The target is exosome complex component CSL4, an amniote subunit of the machinery that processes and degrades RNA. Its site spans strands and loops, mixing hydrophobic side chains with polar groups and exposed backbone. The binder is an antibody Fv. All structures and binding outcomes here are computed predictions, not measurements.

Target sequence: MAPPARYCIPGERLCSTEEATAGSGTYTRHGFIFSSLAGCLERKNEDNELPVVSVVRDSESQLLPNVGAVVTCKVCSINSRFAKVHILYVGSTPLKSTFRGTIRREDIRATEKDKVEVYKSFRPSDIVLAKVISLGDAQSNYLLSTAENELGVVVARSEAGVQMVPISWCEMQCPRTHTKEFRKVARVQPQFLQT

Starting design: VH: EVTLKESGPALVKPTQTLTLTCTFSGFSLSTNEVAVGWIRQPPGKALEWLANINDNDVKLYNPSLKNRLTISKDTSKNQVVLTMTNMDPVDTATYYCARRPIMWLDVWGQGTMVTVSS VL: DIQMTQSPSSLSASVGDRVTITCLASEDIIGFLAWYQQKPGKAPKLLIYAAAILQSGVPSRFSGSGSGTDYTLTISSLQPEDFATYYCQQHLGRNLTFGGGTKVEIK

A model of the two together, with the target as the first chain:
Amino acid sequence: MAPPARYCIPGERLCSTEEATAGSGTYTRHGFIFSSLAGCLERKNEDNELPVVSVVRDSESQLLPNVGAVVTCKVCSINSRFAKVHILYVGSTPLKSTFRGTIRREDIRATEKDKVEVYKSFRPSDIVLAKVISLGDAQSNYLLSTAENELGVVVARSEAGVQMVPISWCEMQCPRTHTKEFRKVARVQPQFLQT
Amino acid sequence: EVTLKESGPALVKPTQTLTLTCTFSGFSLSTNEVAVGWIRQPPGKALEWLANINDNDVKLYNPSLKNRLTISKDTSKNQVVLTMTNMDPVDTATYYCARRPIMWLDVWGQGTMVTVSS
Amino acid sequence: DIQMTQSPSSLSASVGDRVTITCLASEDIIGFLAWYQQKPGKAPKLLIYAAAILQSGVPSRFSGSGSGTDYTLTISSLQPEDFATYYCQQHLGRNLTFGGGTKVEIK
Repeated sequence: MAPPARYCIPGERLCSTEEATAGSGTYTRHGFIFSSLAGCLERKNEDNELPVVSVVRDSESQLLPNVGAVVTCKVCSINSRFAKVHILYVGSTPLKSTFRGTIRREDIRATEKDKVEVYKSFRPSDIVLAKVISLGDAQSNYLLSTAENELGVVVARSEAGVQMVPISWCEMQCPRTHTKEFRKVARVQPQFLQT
Repeated sequence: EVTLKESGPALVKPTQTLTLTCTFSGFSLSTNEVAVGWIRQPPGKALEWLANINDNDVKLYNPSLKNRLTISKDTSKNQVVLTMTNMDPVDTATYYCARRPIMWLDVWGQGTMVTVSS
Repeated sequence: DIQMTQSPSSLSASVGDRVTITCLASEDIIGFLAWYQQKPGKAPKLLIYAAAILQSGVPSRFSGSGSGTDYTLTISSLQPEDFATYYCQQHLGRNLTFGGGTKVEIK
């Protein structure tokens, strides 16, 4: 069994510049090499040259949507049965690449599910908070829910192209024209809490 | 009520390692879907984001400072710790921690001034 | 990286004036923009998130607008307490970036 790699803490003195050359994740001072990071020490040996020492932090975890995760989505298209979305965030973490999701009509609201209309809930280009309820059959189309009061539309534009202000759990208003549009509104502000 | 407070040394010598602690209350990095971030501001200059850590231990770093920063958390103590190595006088700034619920920084600490000089 | 360009860097205005501050993103940020107010010696305070939504407790004279790469903070009738520096910040990318700030001075 190979010995475990040495783990370094930030600011730890590693060795003399007479013994090695400073690589990534290190810095030199007063003839010594120090760790810049918390991570594993790596030593690269070279014929006829001083070895290069580096400190490498663990790879950033690849965050994927999982069941129960809250996600931030952009609505791509809608029809009478569902909204198709692209997932942009998992929790507070923006994704490097987007994933696809579906919000089914029955998953929009917790109550009165048979009376829900997709076109009164979402419109293309809306930004929506949702929760993952299934990873889907092909892992390329997550099933999402906005049934919880905290979930739903957070950013939407009016027909005039102006960003709307929420006025209730089910309506948003254009501040310029004062027209109202139906949306399933997320409760992310104190004014929404009073509906 | 959500609050955050920064603590750490007011004076650091060049080349030393700075360790800052953010102690917070009113939320948890184990049960809430939030992040805590660090931002600095040199005197008279603009805000600069440094790093975030969230409830899932996902860490993001400012790319220009990434090789000098380490962020960690202790959820049992409601603390987030930032370590910055090889300090230089240009790193003199007020350091803030702030809560990031989903997309924005909604509650900020008061900040702690860190001076880097001989 | 998404860069934020904020203008003007400073301005002077009288109480009651309408003040407009502009923030330009280097790429489309789809409304993921926040505005902060910072008074001297104090921590920044969130004013607006998601480009146009006022944070609780923020006076209605503050408003945000814009889309794509172009965003604006407006103070409809400047008050003495609005003397401060204002920052925009995009919150779409993995690297949070701030604008350079706009110092508002009252004549």

Binder residues are labelled heavy or light and numbered sequentially along each chain, without an antibody numbering scheme. Each round edits the current lead, which is initially the starting design.

## Round 1: light Leu54Asn

Problem: Is it correct to say that light Leu54Asn outperforms the current lead in binding the target?

Solution: No, predicted performance is on par, and the edit is not kept. In CDR-L2, light Leu54 hydrogen-bonds through its backbone to target Gln189. Asparagine loses that bond and only grazes target Gln191, which suggests that neither the bond nor the leucine side chain contributes much.

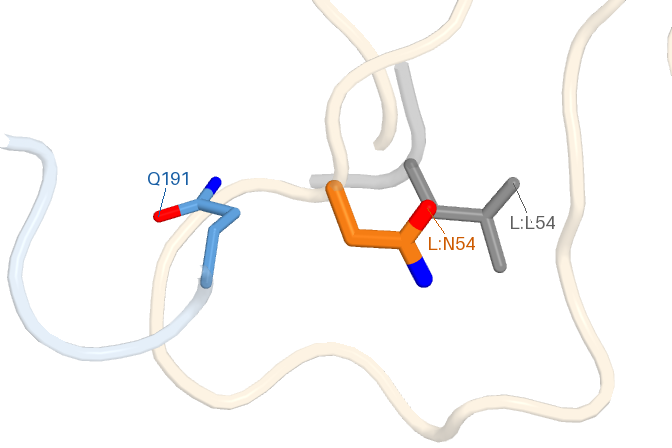
Light Leu54Asn near target Gln191, with the old side chain gray, the new one orange and target residues blue, as in every close-up. Only one of the repeated predictions is pictured each time, with dashes for its possible hydrogen bonds; the text counts only contacts that most of the models share.

## Round 2: light Phe32Pro

Problem: What does light Phe32Pro do to the interaction with the target?

Solution: It is predicted to loosen the interaction, so phenylalanine stays. Light Phe32, in CDR-L1, rests against target Thr72, Tyr89 and Ile127. The proline variant has no reliably modelled binding position. Proline probably cannot cover this largely hydrophobic patch as an aromatic ring does, and it may also distort the loop.

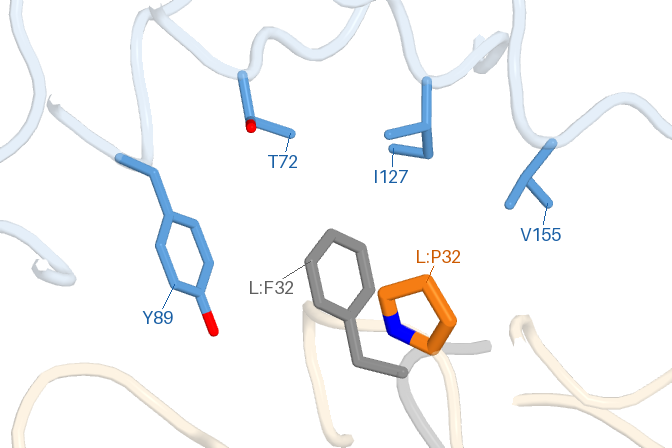
Light Phe32Pro laid onto the earlier design's pose, with target Thr72, Tyr89, Ile127 and Val155.

## Round 3: heavy Leu60Arg

Problem: Is the heavy Leu60Arg variant predicted to be the better binder?

Solution: No, it is predicted to be worse and is dropped. Heavy Leu60, in CDR-H2, lies against the nonpolar ring of target Pro94. With arginine, the antibody's placement becomes uncertain. A long, charged side chain seems a poor substitute at this small hydrophobic contact.

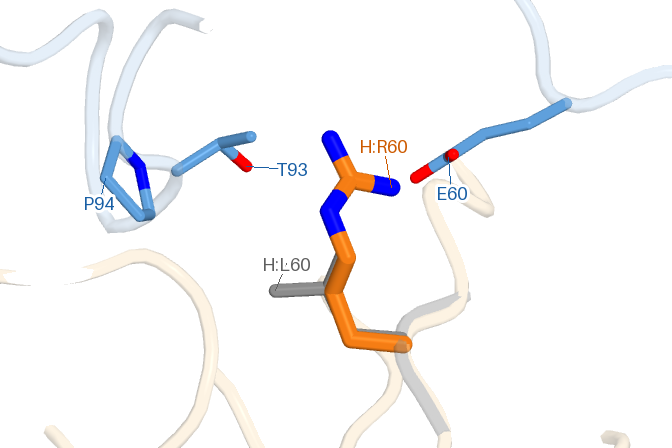
Heavy Leu60Arg superimposed on the earlier design's pose, with target Glu60, Thr93 and Pro94.

## Round 4: light Ile30Arg

Problem: In brief, what is the expected effect of light Ile30Arg on binding?

Solution: It is expected to diminish binding, and the current lead stands. Light Ile30, in CDR-L1, only brushes target Leu88, Ile127 and Arg157, yet the arginine variant yields no dependable complex. Such faint contacts do not explain the loss, although repulsion from target Arg157 or a disturbed loop is possible.

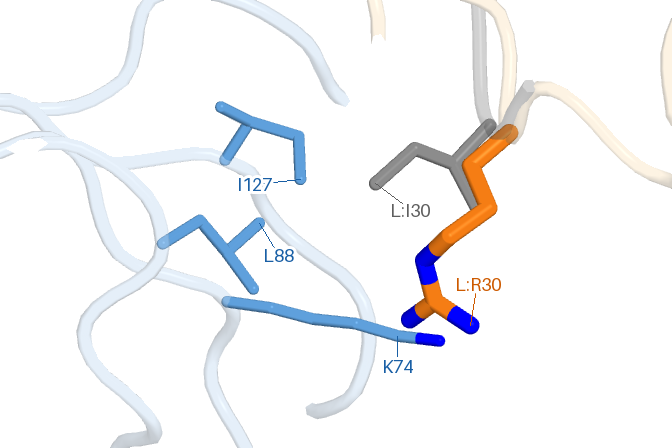
Light Ile30Arg laid onto the earlier design's pose, with target Lys74, Leu88 and Ile127.

## Round 5: heavy Leu60Asn

Problem: Is it true that heavy Leu60Asn would leave binding unaffected?

Solution: No, predicted binding drops, so leucine remains. Leucine meets target Pro94, whereas the asparagine variant cannot be placed with confidence. Asparagine is near leucine in size and uncharged, so the loss of nonpolar surface may be enough to weaken this contact.

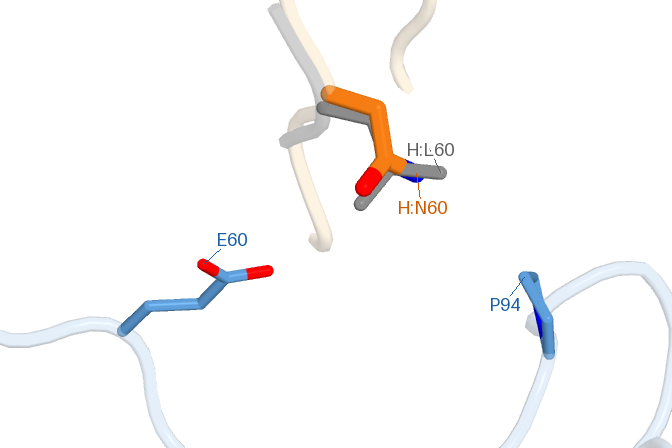
Heavy Leu60Asn with target Glu60 and Pro94.

## Round 6: heavy Leu60Lys

Problem: Does the heavy Leu60Lys variant outperform the current lead?

Solution: No, it is predicted to underperform and is set aside. Leucine's contact with target Pro94 again gives way to an uncertain arrangement, even though target Glu60 offers an opposite charge nearby. Arginine, asparagine and lysine together suggest that this position needs a hydrophobic side chain.

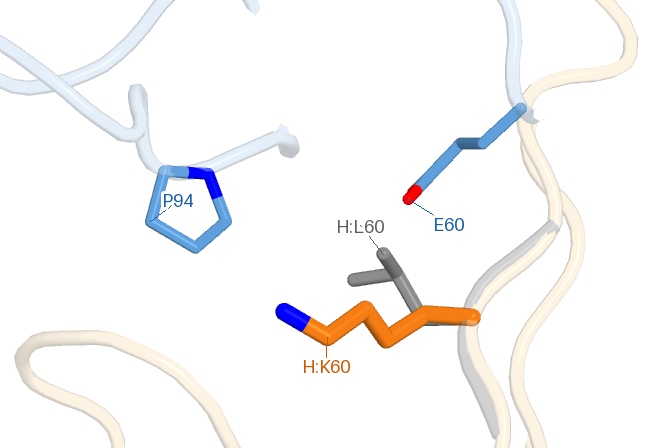
Heavy Leu60Lys overlaid on the earlier design's pose, with target Glu60 and Pro94.

## Round 7: light Phe32Asp

Problem: How does light Phe32Asp change the interaction with the target?

Solution: It loosens the modelled interaction and is not kept. The ring that meets target Thr72, Tyr89 and Ile127 becomes a short carboxylate, and no trustworthy binding position emerges. Burying charge against this patch is probably costly. Like proline, aspartate also lacks phenylalanine's broad aromatic face.

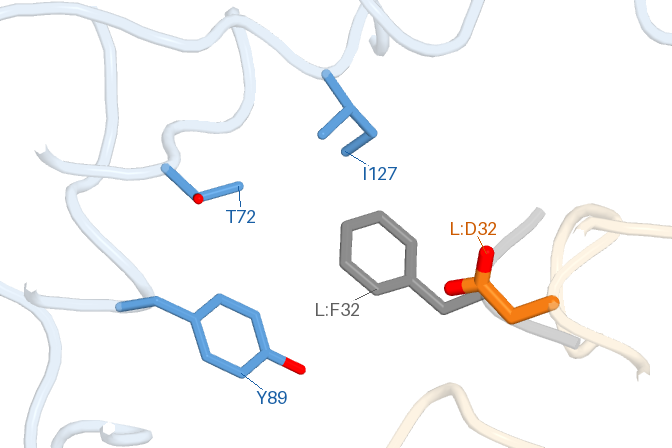
Light Phe32Asp with target Thr72, Tyr89 and Ile127.

## Round 8: light Ala50Trp

Problem: Is the light Ala50Trp variant predicted to be the better binder here?

Solution: Yes, it is predicted to be far better and becomes the current lead. Light Ala50, in CDR-L2, offers only a backbone hydrogen bond to target Gln163. Tryptophan keeps that bond and spreads across target Leu129, Val154 and Val155. Covering this hydrophobic patch, which alanine is too small to reach, probably drives the gain.

CDR-H3 also adjusts: heavy Ile102 trades target Leu129 for target Tyr89, and heavy Met103 gains contact with target Pro94.

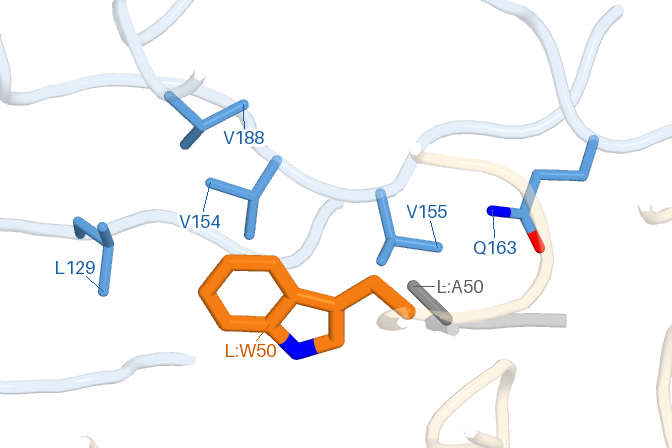
Light Ala50Trp with target Leu129, Val154, Val155, Gln163 and Val188.

## Round 9: heavy Tyr61Asp

Problem: What effect is heavy Tyr61Asp expected to have on binding?

Solution: Essentially none is expected, and tyrosine stays. Heavy Tyr61, in CDR-H2, leans on target Arg57 and hydrogen-bonds to it, while aspartate makes no lasting contact. The antibody shifts, losing the backbone bonds from heavy Lys66 and Leu69 to target Arg57 and the contact between heavy Thr15 and target Arg29. These losses have no evident cost, so this region may contribute less than its contacts imply.

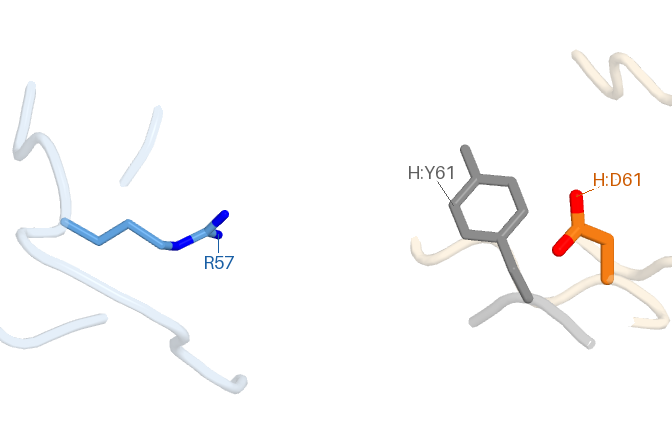
Heavy Tyr61Asp with target Arg57.

## Round 10: light Gln55Leu

Problem: Would light Gln55Leu leave binding to the target unaffected?

Solution: Yes, predicted binding is essentially unaffected, and the edit is not carried forward. Light Gln55, in CDR-L2, hardly reaches target Gln189, and leucine finds no steady partner. Elsewhere, light Phe32 gains contact with target Leu88 while heavy Ile102 loses target Tyr89. Extra hydrophobicity seems to offer little without a surface to cover.

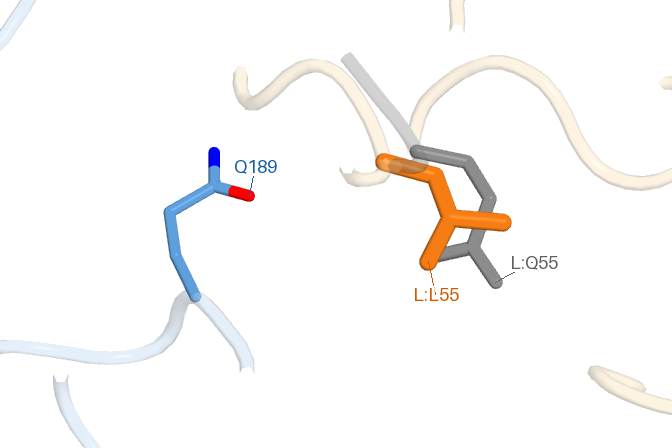
Light Gln55Leu with target Gln189.

## Round 11: light Ala52Tyr

Problem: Is it correct to say that light Ala52Tyr outperforms the current lead?

Solution: No, it is predicted to underperform, so alanine stays. In the current lead, light Ala52 of CDR-L2 just skims target Gln163. Tyrosine hydrogen-bonds to the backbone of target Val154 and presses against target Val165 and Pro166. These added contacts do not explain the decline. One possibility is that the bulky ring strains the fit around light Trp50.

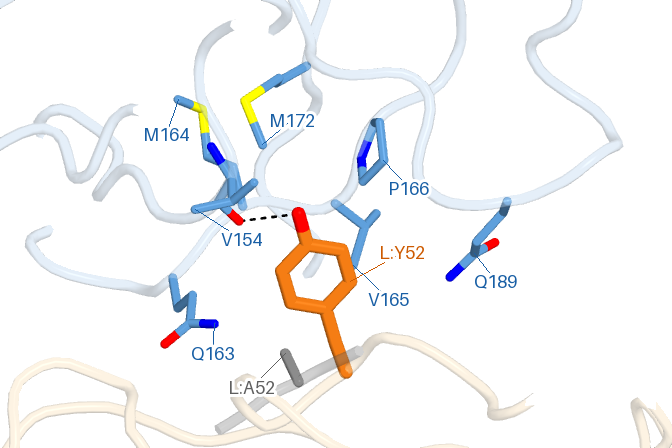
Light Ala52Tyr with target Val154, Gln163, Met164, Val165, Pro166, Met172 and Gln189.

## Round 12: light Ala51Asn

Problem: What does light Ala51Asn do to the interaction?

Solution: It is predicted to tighten the interaction and joins light Trp50 in the current lead. Light Ala51, in CDR-L2, makes only glancing contact with target Gln163. Asparagine both nestles against that residue and hydrogen-bonds to it. An amide can donate and accept hydrogen bonds, which plausibly suits a glutamine partner.

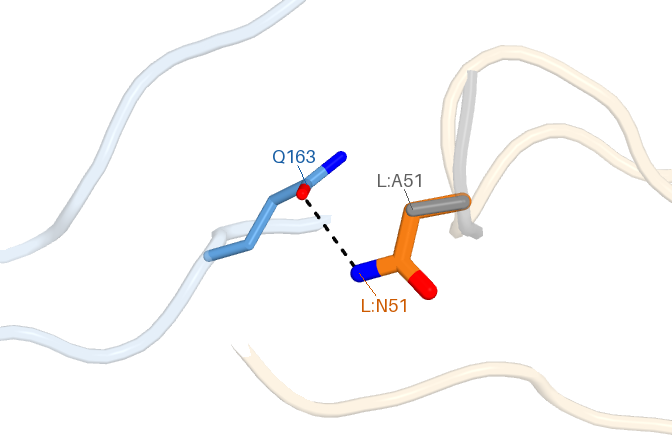
Light Ala51Asn with target Gln163.

## Round 13: heavy Val58Ile

Problem: Is heavy Val58Ile predicted to give the better binder?

Solution: No, the two are predicted to be comparable, and valine remains. Heavy Val58, in CDR-H2, now sits against target Thr93, and isoleucine does the same. Both are branched and nonpolar, and the extra carbon apparently finds nothing useful to cover.

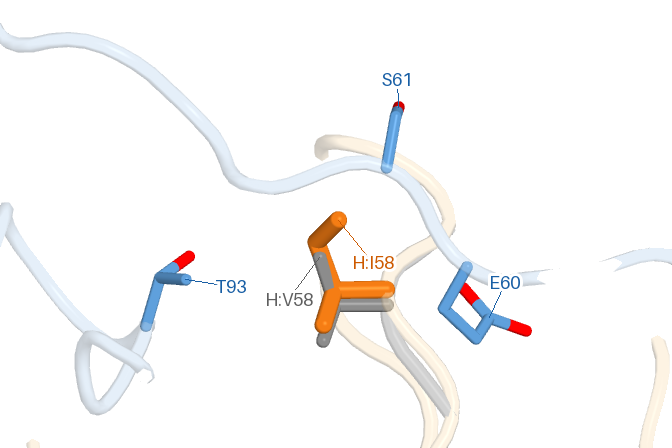
Heavy Val58Ile with target Glu60, Ser61 and Thr93.

## Round 14: light Asn51Ser

Problem: In short, how is light Asn51Ser expected to affect binding?

Solution: It is expected to diminish binding, so asparagine is retained. Serine still hydrogen-bonds to target Gln163 but no longer fits closely against it, and a new contact between light Ser67 and target Arg157 does not make up the difference. Since alanine and serine both trail asparagine, its larger contact surface probably matters beyond the hydrogen bond.

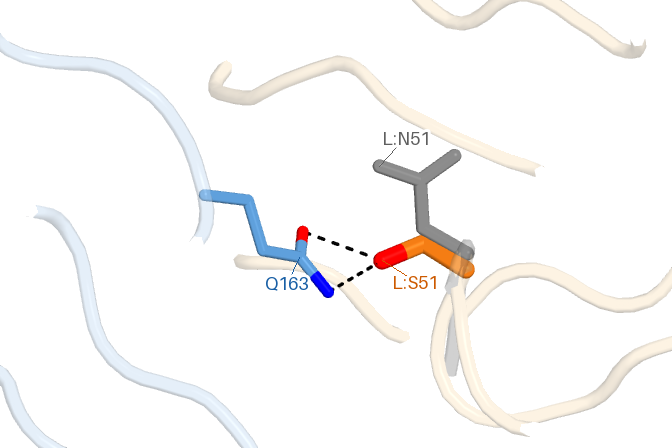
Light Asn51Ser with target Gln163.

## Round 15: heavy Thr31Leu

Problem: Is it true that heavy Thr31Leu would leave binding unchanged?

Solution: Yes, computed binding is about the same, and the current lead stands. Neither threonine nor leucine at this CDR-H1 position holds a contact with the target, which probably accounts for the indifference. A backbone hydrogen bond from heavy Asn67 to target Ser36 disappears at no apparent cost.

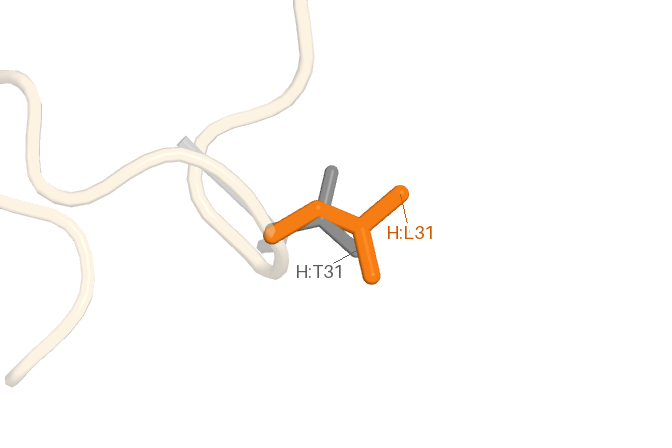
Heavy Thr31Leu, with no target residue close enough to be drawn.

## Round 16: heavy Asn56Lys

Problem: Does heavy Asn56Lys outperform the current lead in binding the target?

Solution: Yes, it is predicted to outperform it, and the edit is kept. Heavy Asn56, in CDR-H2, lies against target Leu63, as does lysine, so the contacts leave the gain unexplained. Lysine's long hydrocarbon stem may suit leucine better than a short amide does, but no salt bridge appears.

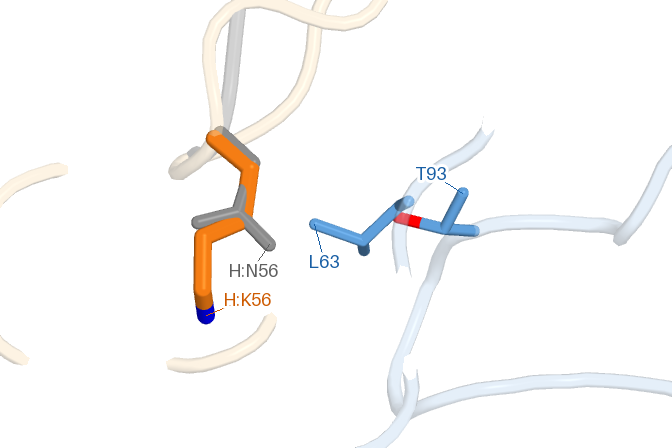
Heavy Asn56Lys with target Leu63 and Thr93.

## What this target wants

The best design overall combines light Ala50Trp/Ala51Asn with heavy Asn56Lys. It is predicted to bind far better than the starting design, and its interface is modelled with confidence.

Final design: VH: EVTLKESGPALVKPTQTLTLTCTFSGFSLSTNEVAVGWIRQPPGKALEWLANINDKDVKLYNPSLKNRLTISKDTSKNQVVLTMTNMDPVDTATYYCARRPIMWLDVWGQGTMVTVSS VL: DIQMTQSPSSLSASVGDRVTITCLASEDIIGFLAWYQQKPGKAPKLLIYWNAILQSGVPSRFSGSGSGTDYTLTISSLQPEDFATYYCQQHLGRNLTFGGGTKVEIK

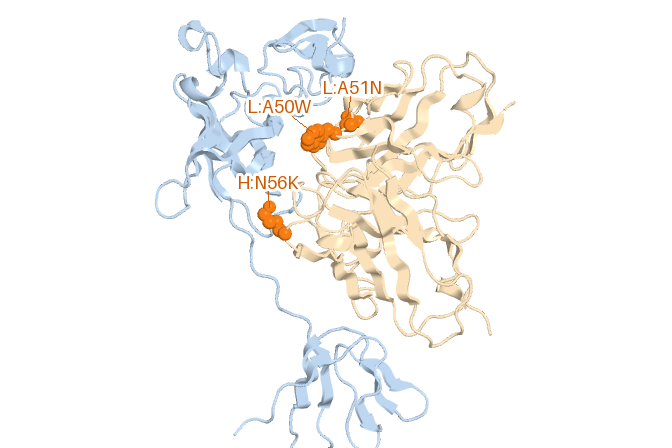
The whole final complex, with the target pale blue, the binder pale orange and side chains that differ from the start as orange spheres.

The predictions favor nonpolar cover for the target's hydrophobic surfaces. That means tryptophan at light 50 over target Leu129, Val154 and Val155, phenylalanine at light 32 against target Tyr89 and Ile127, and leucine at heavy 60 on target Pro94. They also favor asparagine at light 51, which both fits against and bonds to target Gln163, and, for less clear reasons, lysine at heavy 56. CDR-H3, CDR-L3 and the heavy framework supply further modelled contacts, though no edit tests them directly.

The predictions disfavor polar or charged replacements at heavy 60, proline or aspartate at light 32, arginine at light 30, smaller side chains at light 51 and a bulky tyrosine at light 52. The edits tried at light 54 and 55 and at heavy 31, 58 and 61 make little difference. Added contacts alone do not ensure better predicted binding, and the largest gain comes where a large aromatic side chain meets a matching hydrophobic patch.